# Side-chain substitutions in a minibinder against a nicotinamidase-related amidase

Our target was a nicotinamidase-related amidase from Streptomycetaceae, possibly a single domain of the full protein.

Target sequence: MTVPPVPPLQSTVLVVIDVQAGFLRESSLHVVAPIAELLDAWQRAGGASVVATFENPPGSQYEMITGWVRLRTSEEQALAAELVPLAARADLRVVKSTSSLLKVPGMLETFRAHGWRHAVICGIDTDSCVYDTAVDFFQNSIAPWLVVDACASSGGEEFHTAALLLAKRNLAARLLVTTEDVHRMLTEGAPQ

The site spanned helices and loops, with nonpolar residues such as Ala21 and Leu24, the basic Arg25 and Arg70, and the acidic Glu26, Glu75, Glu76 and Glu82. Facing it were two helices of a 64-residue minibinder.

Starting binder sequence: SLEGLTPEEADDVLDKRHRAILDALSANRRSPDPSPARAAELLAELAETERQLDELNEGDGFPR

Backbone model:
């Protein structure tokens, strides 16, 4: 029973997905502190980071197809307070109106230009933006490492658990890691 | 009270209240002397505000 190999820091980017007021509920609030701690430690270690936020403009596919109009106001869009100074230090701050980060025009090209072959992913929702982003990374030969205790679903634990089940099937169990695993990568490397 | 507000106005009031509760939870968590009693009060307010938002937005698509 060995700890899964951690990705090499030099070709890995930490991706923080949609940790915003409109997605922070009783079922998801618990991820804010561990994400802030991880992002801070990652940046102090010299790792590259991306902070993504979601906006739902009028006329979006969310409104037109599903009737969903949340995440439209500045109050809903506000990044969690603990993350604001850390986002200021990130390599990229990305505003998206898509579920997957890689659906942002030019984003895949940007990731390739930085040499990022691994993405450590945390944020909200495990079953939506996080999942869709992880699958798009996989489809584009970027290894998606899901930090399972730093992901949550605003829809509830059932959806988070379902997303992890699908991730094990559609990606790989070895790609599901914890904040402890990532912190160990930053301080000790990847001992067996 | 949300009485006399349009659905859009009520949503704005509730979103601002929700944001204020999150900020207060953050401030309490970052305090040198965090109050568990204050956190419990704020979490109860959060749950009620979430219920009100869900009720107002009933019939919307799955939140993201």

Structures and binding changes alike came from a prediction model and its scoring of the interface, with nothing measured in the lab. Each mutant was built on, and compared with, the best design so far, which I'll call the current lead.

1. We began with isoleucine in place of Arg29, a residue on the binder's first helix that formed a salt bridge with the target's Glu82. The result was a large predicted loss, and the binder could no longer be placed reliably. A short, uncharged side chain cannot pair with glutamate, which probably accounted for the drop.

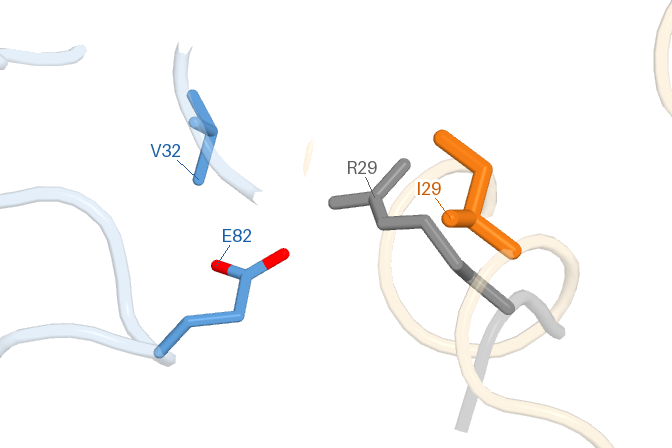
Isoleucine (new, orange) in place of the binder's Arg29 (old, gray), with the target's Val32 and Glu82 in blue. Here and below, any dashes link polar atoms that lie close in one sampled model; the discussion ignores those that don't recur across predictions.

2. Next came methionine in place of Leu22, which rested against the target's Ala21 and Leu24 from the first helix. This mutant was far inferior by the score, with no dependable binding arrangement. Both side chains are hydrophobic, so the patch seemed to depend on leucine's compact, branched shape as well.

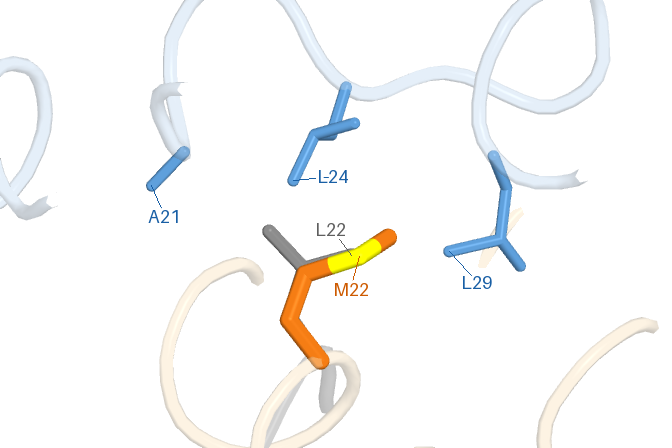
Methionine in place of Leu22, with the target's Ala21, Leu24 and Leu29.

3. The third mutant had glutamine in place of Arg29, the partner of the target's Glu82. It gave a predicted loss. Glutamine only grazed the target's Ala33 and Glu82, suggesting that polarity could not stand in for arginine's charge and reach.

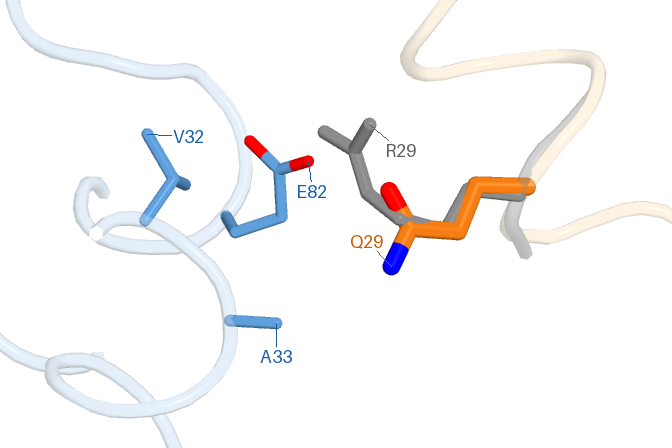
Glutamine in place of Arg29, with the target's Val32, Ala33 and Glu82.

4. Two substitutions then came together: histidine in place of Ser26, which hydrogen-bonded to the target's Glu82, and glutamate in place of Asn57, which brushed its Arg70. The pair was inferior by the score. His26 lay against the target's Ala81 and Glu82, Glu57 made a salt bridge with Arg70, and the binder's Glu50 added a backbone hydrogen bond with the target's Arg25. However, the serine's hydrogen bond was gone, and the binder's Arg19 left the target's Ala78. Those losses may have outweighed the additions, though neither substitution was tested alone.

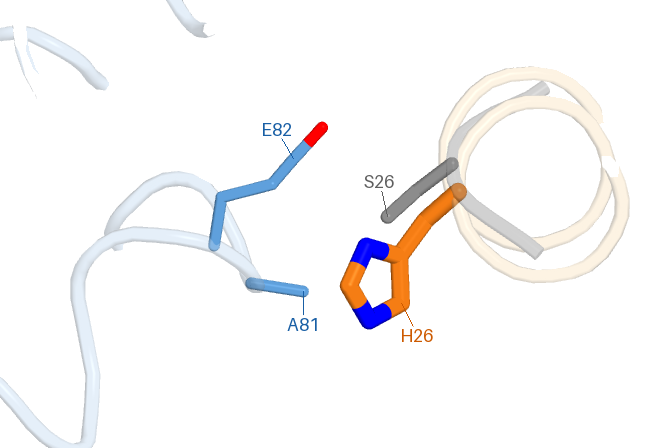
Histidine in place of Ser26, with the target's Ala81 and Glu82.

5. Another pair put tyrosine in place of Arg19 and glutamate in place of Asp54. Arg19 had formed a salt bridge with the target's Glu75 and touched its Ala78, while Asp54, on the second helix, had paired with its Arg25. A large predicted loss followed, leaving the binder's placement uncertain. Tyrosine removed a charge and glutamate lengthened a side chain, and either could have broken a salt bridge.

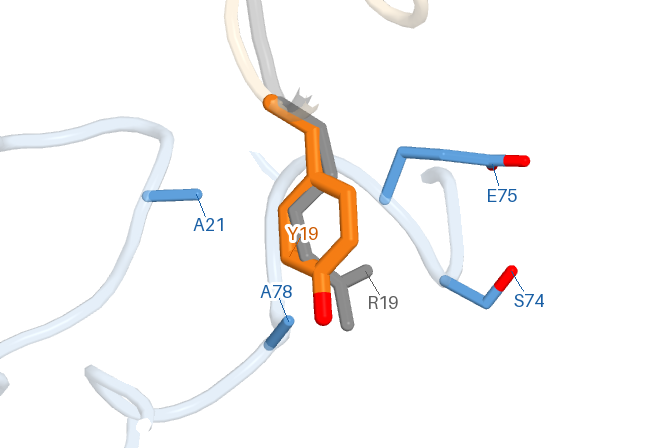
Tyrosine in place of Arg19, with the target's Ala21, Ser74, Glu75 and Ala78.

6. At the binder's tail we had leucine in place of Arg64, which made no lasting contact with the target. The score was essentially unchanged, and the starting design remained the current lead. Leucine found no regular partner either, presumably why the exchange mattered so little.

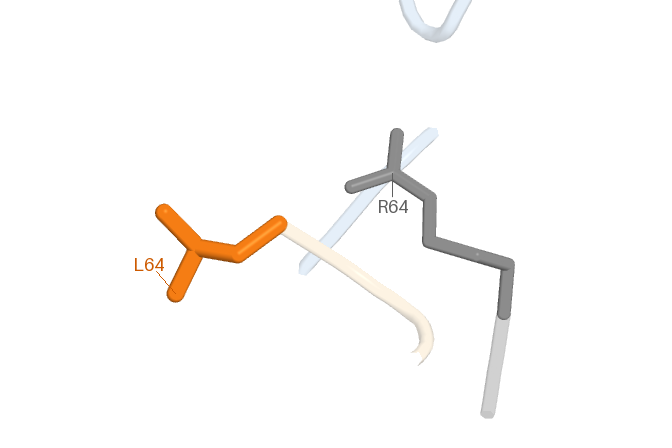
Leucine in place of Arg64, with the old binder laid onto the new pose and no target residue near enough to draw.

7. On the second helix came valine in place of Ala47, which only just reached the target's Glu26. This brought a predicted gain, and the mutant became the current lead. Valine packed against Glu26, so its extra bulk probably filled space that alanine had left open. Notice that even a charged residue offers carbon atoms to pack against.

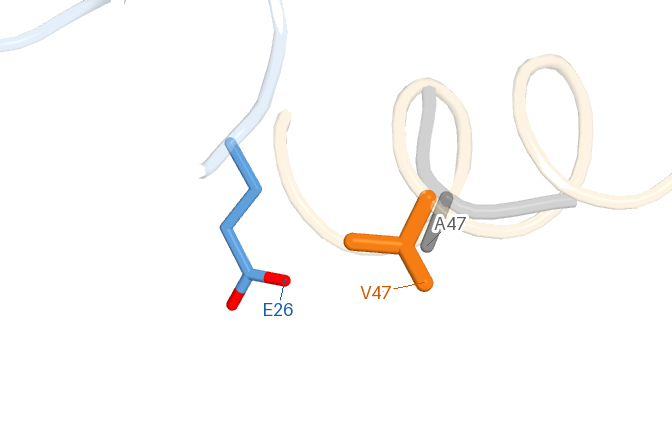
Valine in place of Ala47, with the target's Glu26.

8. With Val47 retained, the next mutant had methionine in place of Arg30 and glutamine in place of Asp60. Arg30 had leaned on the target's Glu82, and Asp60, in the tail, had skimmed its Gly67, Trp68 and Val69. The mutant was superior by the score, and both substitutions were carried forward. Met30 kept the Glu82 contact, Gln60 had no stable partner, and the binder's Phe62 moved from the target's Tyr62 to its Val69. These contacts did not explain the gain or show which substitution supplied it.

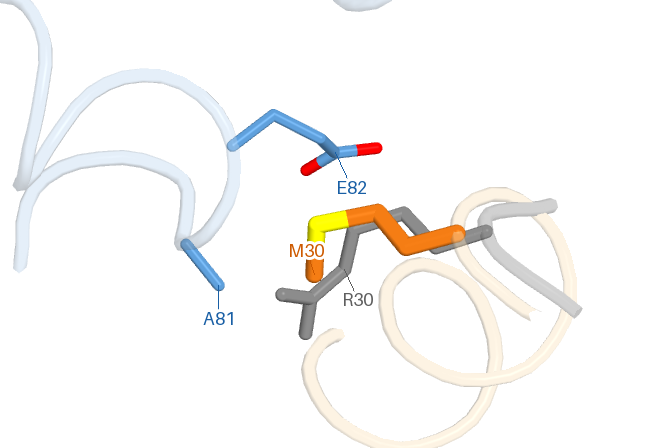
Methionine in place of Arg30, with the target's Ala81 and Glu82.

9. Then came tyrosine in place of both Leu22 and Arg64. Leu22 sat on the target's Ala21 and Leu24, while in this lead Arg64 touched the target's Arg25 and lay near its Arg70, both like charges. The predicted loss was large, and no trustworthy pose emerged. Given the methionine result, a bulky ring at position 22 was the likelier cause, although this pair could not establish that.

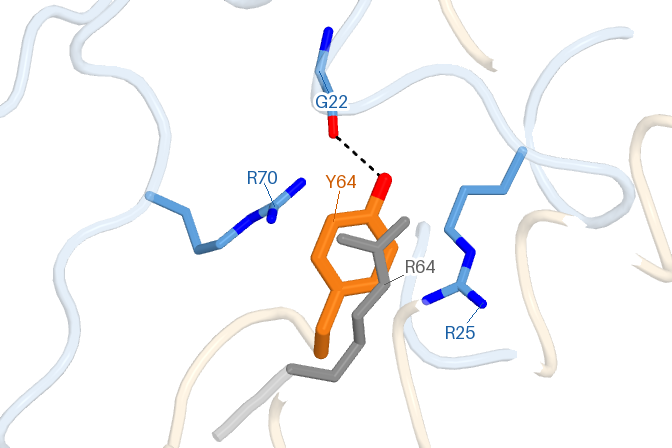
Tyrosine in place of Arg64, with the target's Gly22, Arg25 and Arg70.

10. Arginine in place of Leu22 altered the same contact with the target's Ala21 and Leu24. By the score it was far inferior. Arginine still touched both and reached the target's Leu29, but the binder shifted. Its Asp15 and Lys16 came off the target's Glu76 and Glu75, and its His18 lost a hydrogen bond to the backbone of the target's Leu24. Fitting a long, charged side chain onto a nonpolar patch apparently disturbed contacts along the helix.

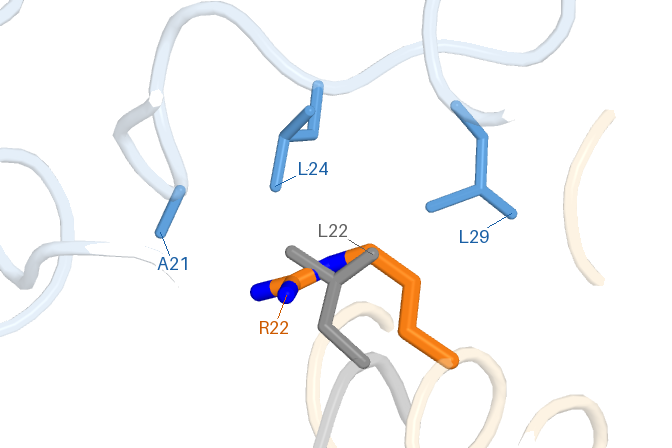
Arginine in place of Leu22, with the target's Ala21, Leu24 and Leu29.

11. Near the start of the first helix we had threonine in place of Asp11, which formed a salt bridge with the target's Arg70. The outcome was a predicted gain, and Thr11 joined the current lead. Threonine hardly reached Arg70, and the binder's Phe62 lost its contact with the target's Val69. The contacts offered no clear reason for the gain, but this salt bridge was evidently dispensable in the model.

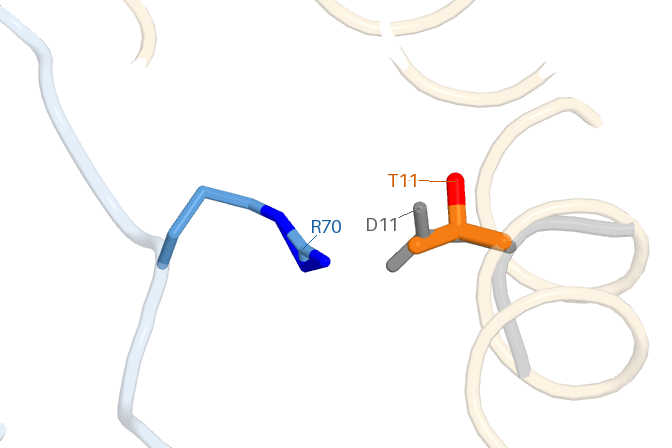
Threonine in place of Asp11, with the target's Arg70.

12. One turn along came lysine in place of Asp15, which in this lead paired with the target's Arg70 while lying against the like-charged Glu76. This mutant was inferior by the score. Lysine formed a salt bridge with Glu76 but gave up the one with Arg70, suggesting that the Arg70 pairing was worth more than relief from the neighbouring negative charge.

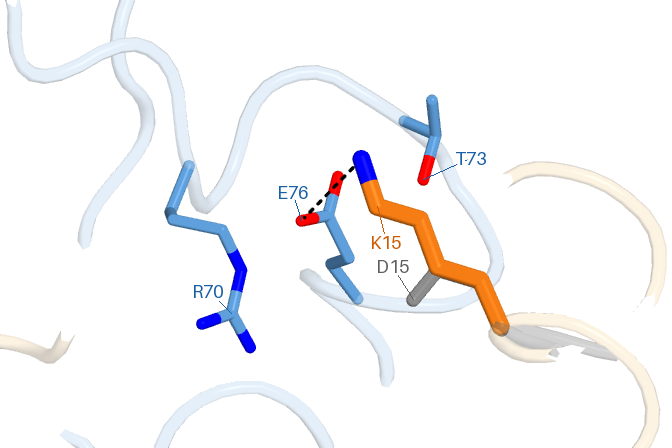
Lysine in place of Asp15, with the target's Arg70, Thr73 and Glu76.

13. Tyrosine in place of Leu22 then appeared alone, again at the contact with the target's Ala21 and Leu24. It produced a large predicted loss. The ring touched the target's Leu24 and Ala80 and hydrogen-bonded to its Glu82, but left Ala21. The binder's Gln60 also gained contacts with the target's Gly67 and the backbone of its Val69. The additions apparently could not replace leucine's fit, and this substitution alone could have accounted for the ninth mutant's result.

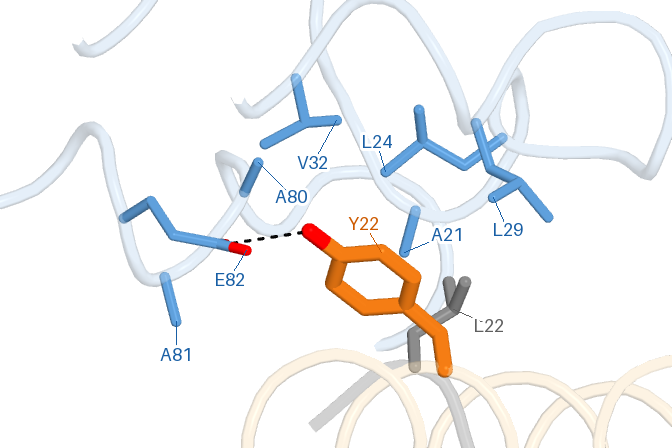
Tyrosine in place of Leu22, with target residues including Ala21, Leu24, Ala80 and Glu82.

14. Back on the second helix, we had leucine in place of Asp54, the salt-bridge partner of the target's Arg25. The mutant was far inferior by the score, and the model found no convincing complex. The likely reason was that leucine offered no negative charge to that arginine.

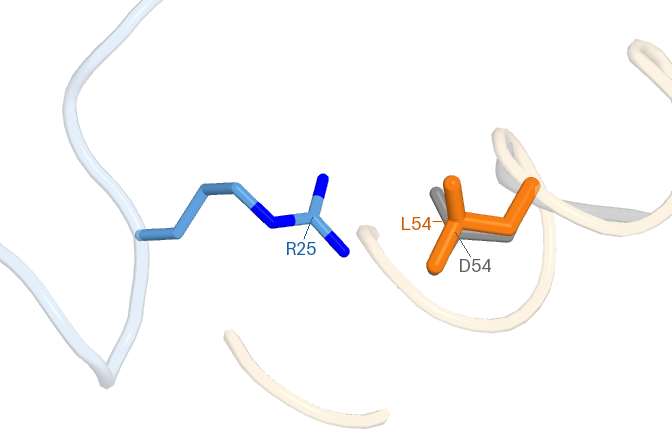
Leucine in place of Asp54, laid onto the earlier design's pose, with the target's Arg25.

15. The next mutant combined tyrosine in place of Asp15 with arginine in place of Asp54, changing the partners of the target's Arg70 and Arg25 respectively. Here we saw a large predicted loss. Tyr15 hydrogen-bonded to Arg70 and lay against both it and the target's Glu76. Arg54 made no consistent contact, and the binder's Glu50 lost its own salt bridge with Arg25. Repulsion between Arg54 and Arg25 was a plausible cause, though tyrosine may have contributed.

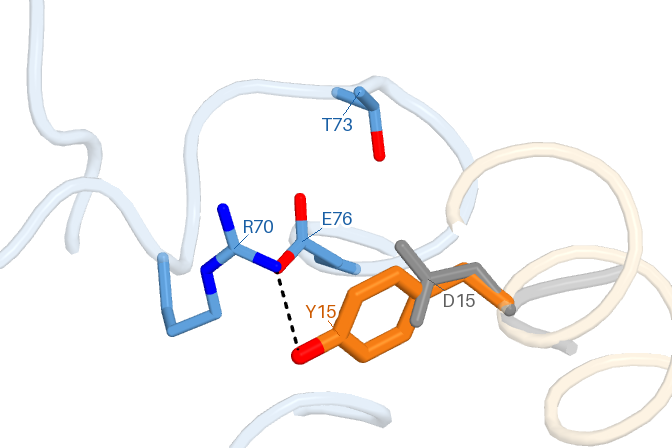
Tyrosine in place of Asp15, with the target's Arg70, Thr73 and Glu76.

16. Arginine in place of Met30, which touched the target's Glu82, came with tryptophan in place of Glu50. That glutamate had packed and paired with the target's Arg25 and hydrogen-bonded to the backbone of its Glu26, despite their like charges. The combination was far inferior by the score and had no reliable pose. Arg30 had been compatible with earlier leads, so suspicion fell mainly on the tryptophan, although it was never tested separately.

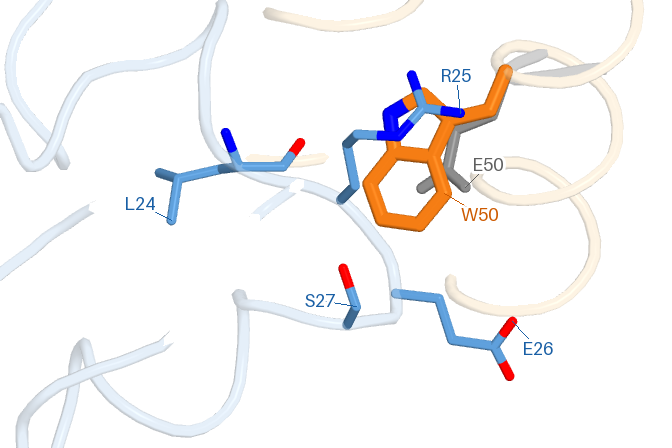
Tryptophan in place of Glu50, laid onto the earlier design's pose, with the target's Leu24, Arg25, Glu26 and Ser27.

17. Lysine in place of Arg19 changed the residue that paired with the target's Glu75 and rested on its Ala78. The score stayed about level, and the current lead kept its arginine. Lysine touched both residues without the salt bridge, and the binder's Asp12 came near the like-charged Glu75. A long, positive side chain may have been enough here.

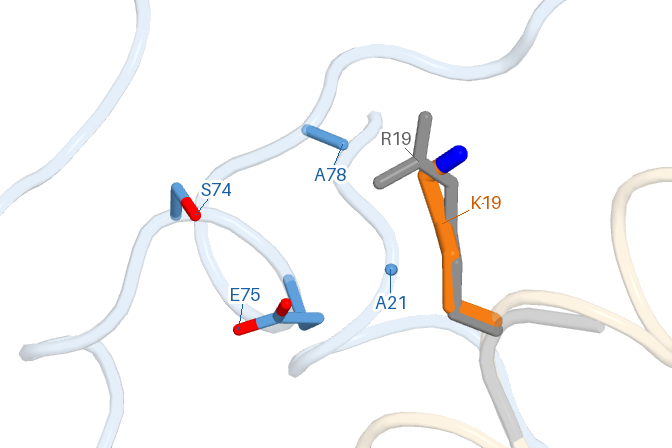
Lysine in place of Arg19, with the target's Ala21, Ser74, Glu75 and Ala78.

The best design overall was therefore the eleventh mutant, carrying Thr11, Met30, Val47 and Gln60. It was far superior to the start by the score, and its interface was predicted with confidence.

Final binder sequence: SLEGLTPEEATDVLDKRHRAILDALSANRMSPDPSPARAAELLAELVETERQLDELNEGQGFPR

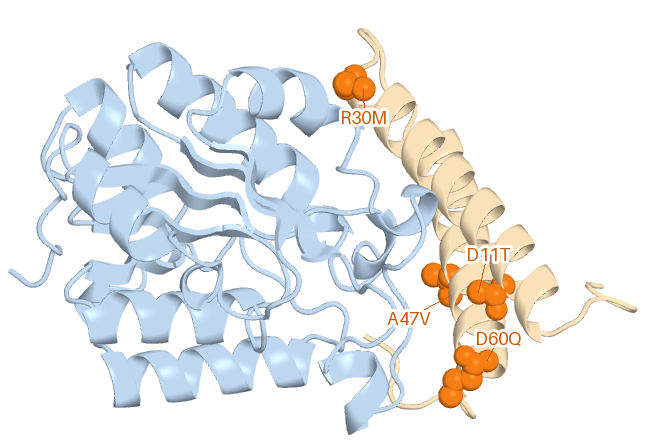
The whole final complex, with the target in pale blue, the binder in pale orange and the side chains that differ from the start as orange spheres.

So what did this target want from a binder? On the first helix, the predictions favored leucine at position 22 against the target's Ala21 and Leu24, arginine at 29 for its Glu82, and aspartate at 15 for its Arg70. Either arginine or lysine served at 19, beside the target's Glu75. The binder's His18 and Ser26 supplied hydrogen bonds, though neither was tested alone. On the second helix, the predictions favored the acidic Glu50 and Asp54 around the target's Arg25, with valine at 47 against its Glu26. They also preferred threonine at 11, and Met30 with Gln60 as a pair, for reasons the contacts left open.

The changes to avoid, by these predictions, were longer, aromatic or charged side chains at binder position 22, loss of the positive charge at 29, and removal of the acids facing the target's Arg25. Several mutants made new hydrogen bonds or salt bridges and still showed a predicted loss, so each new contact had to be weighed against what it displaced.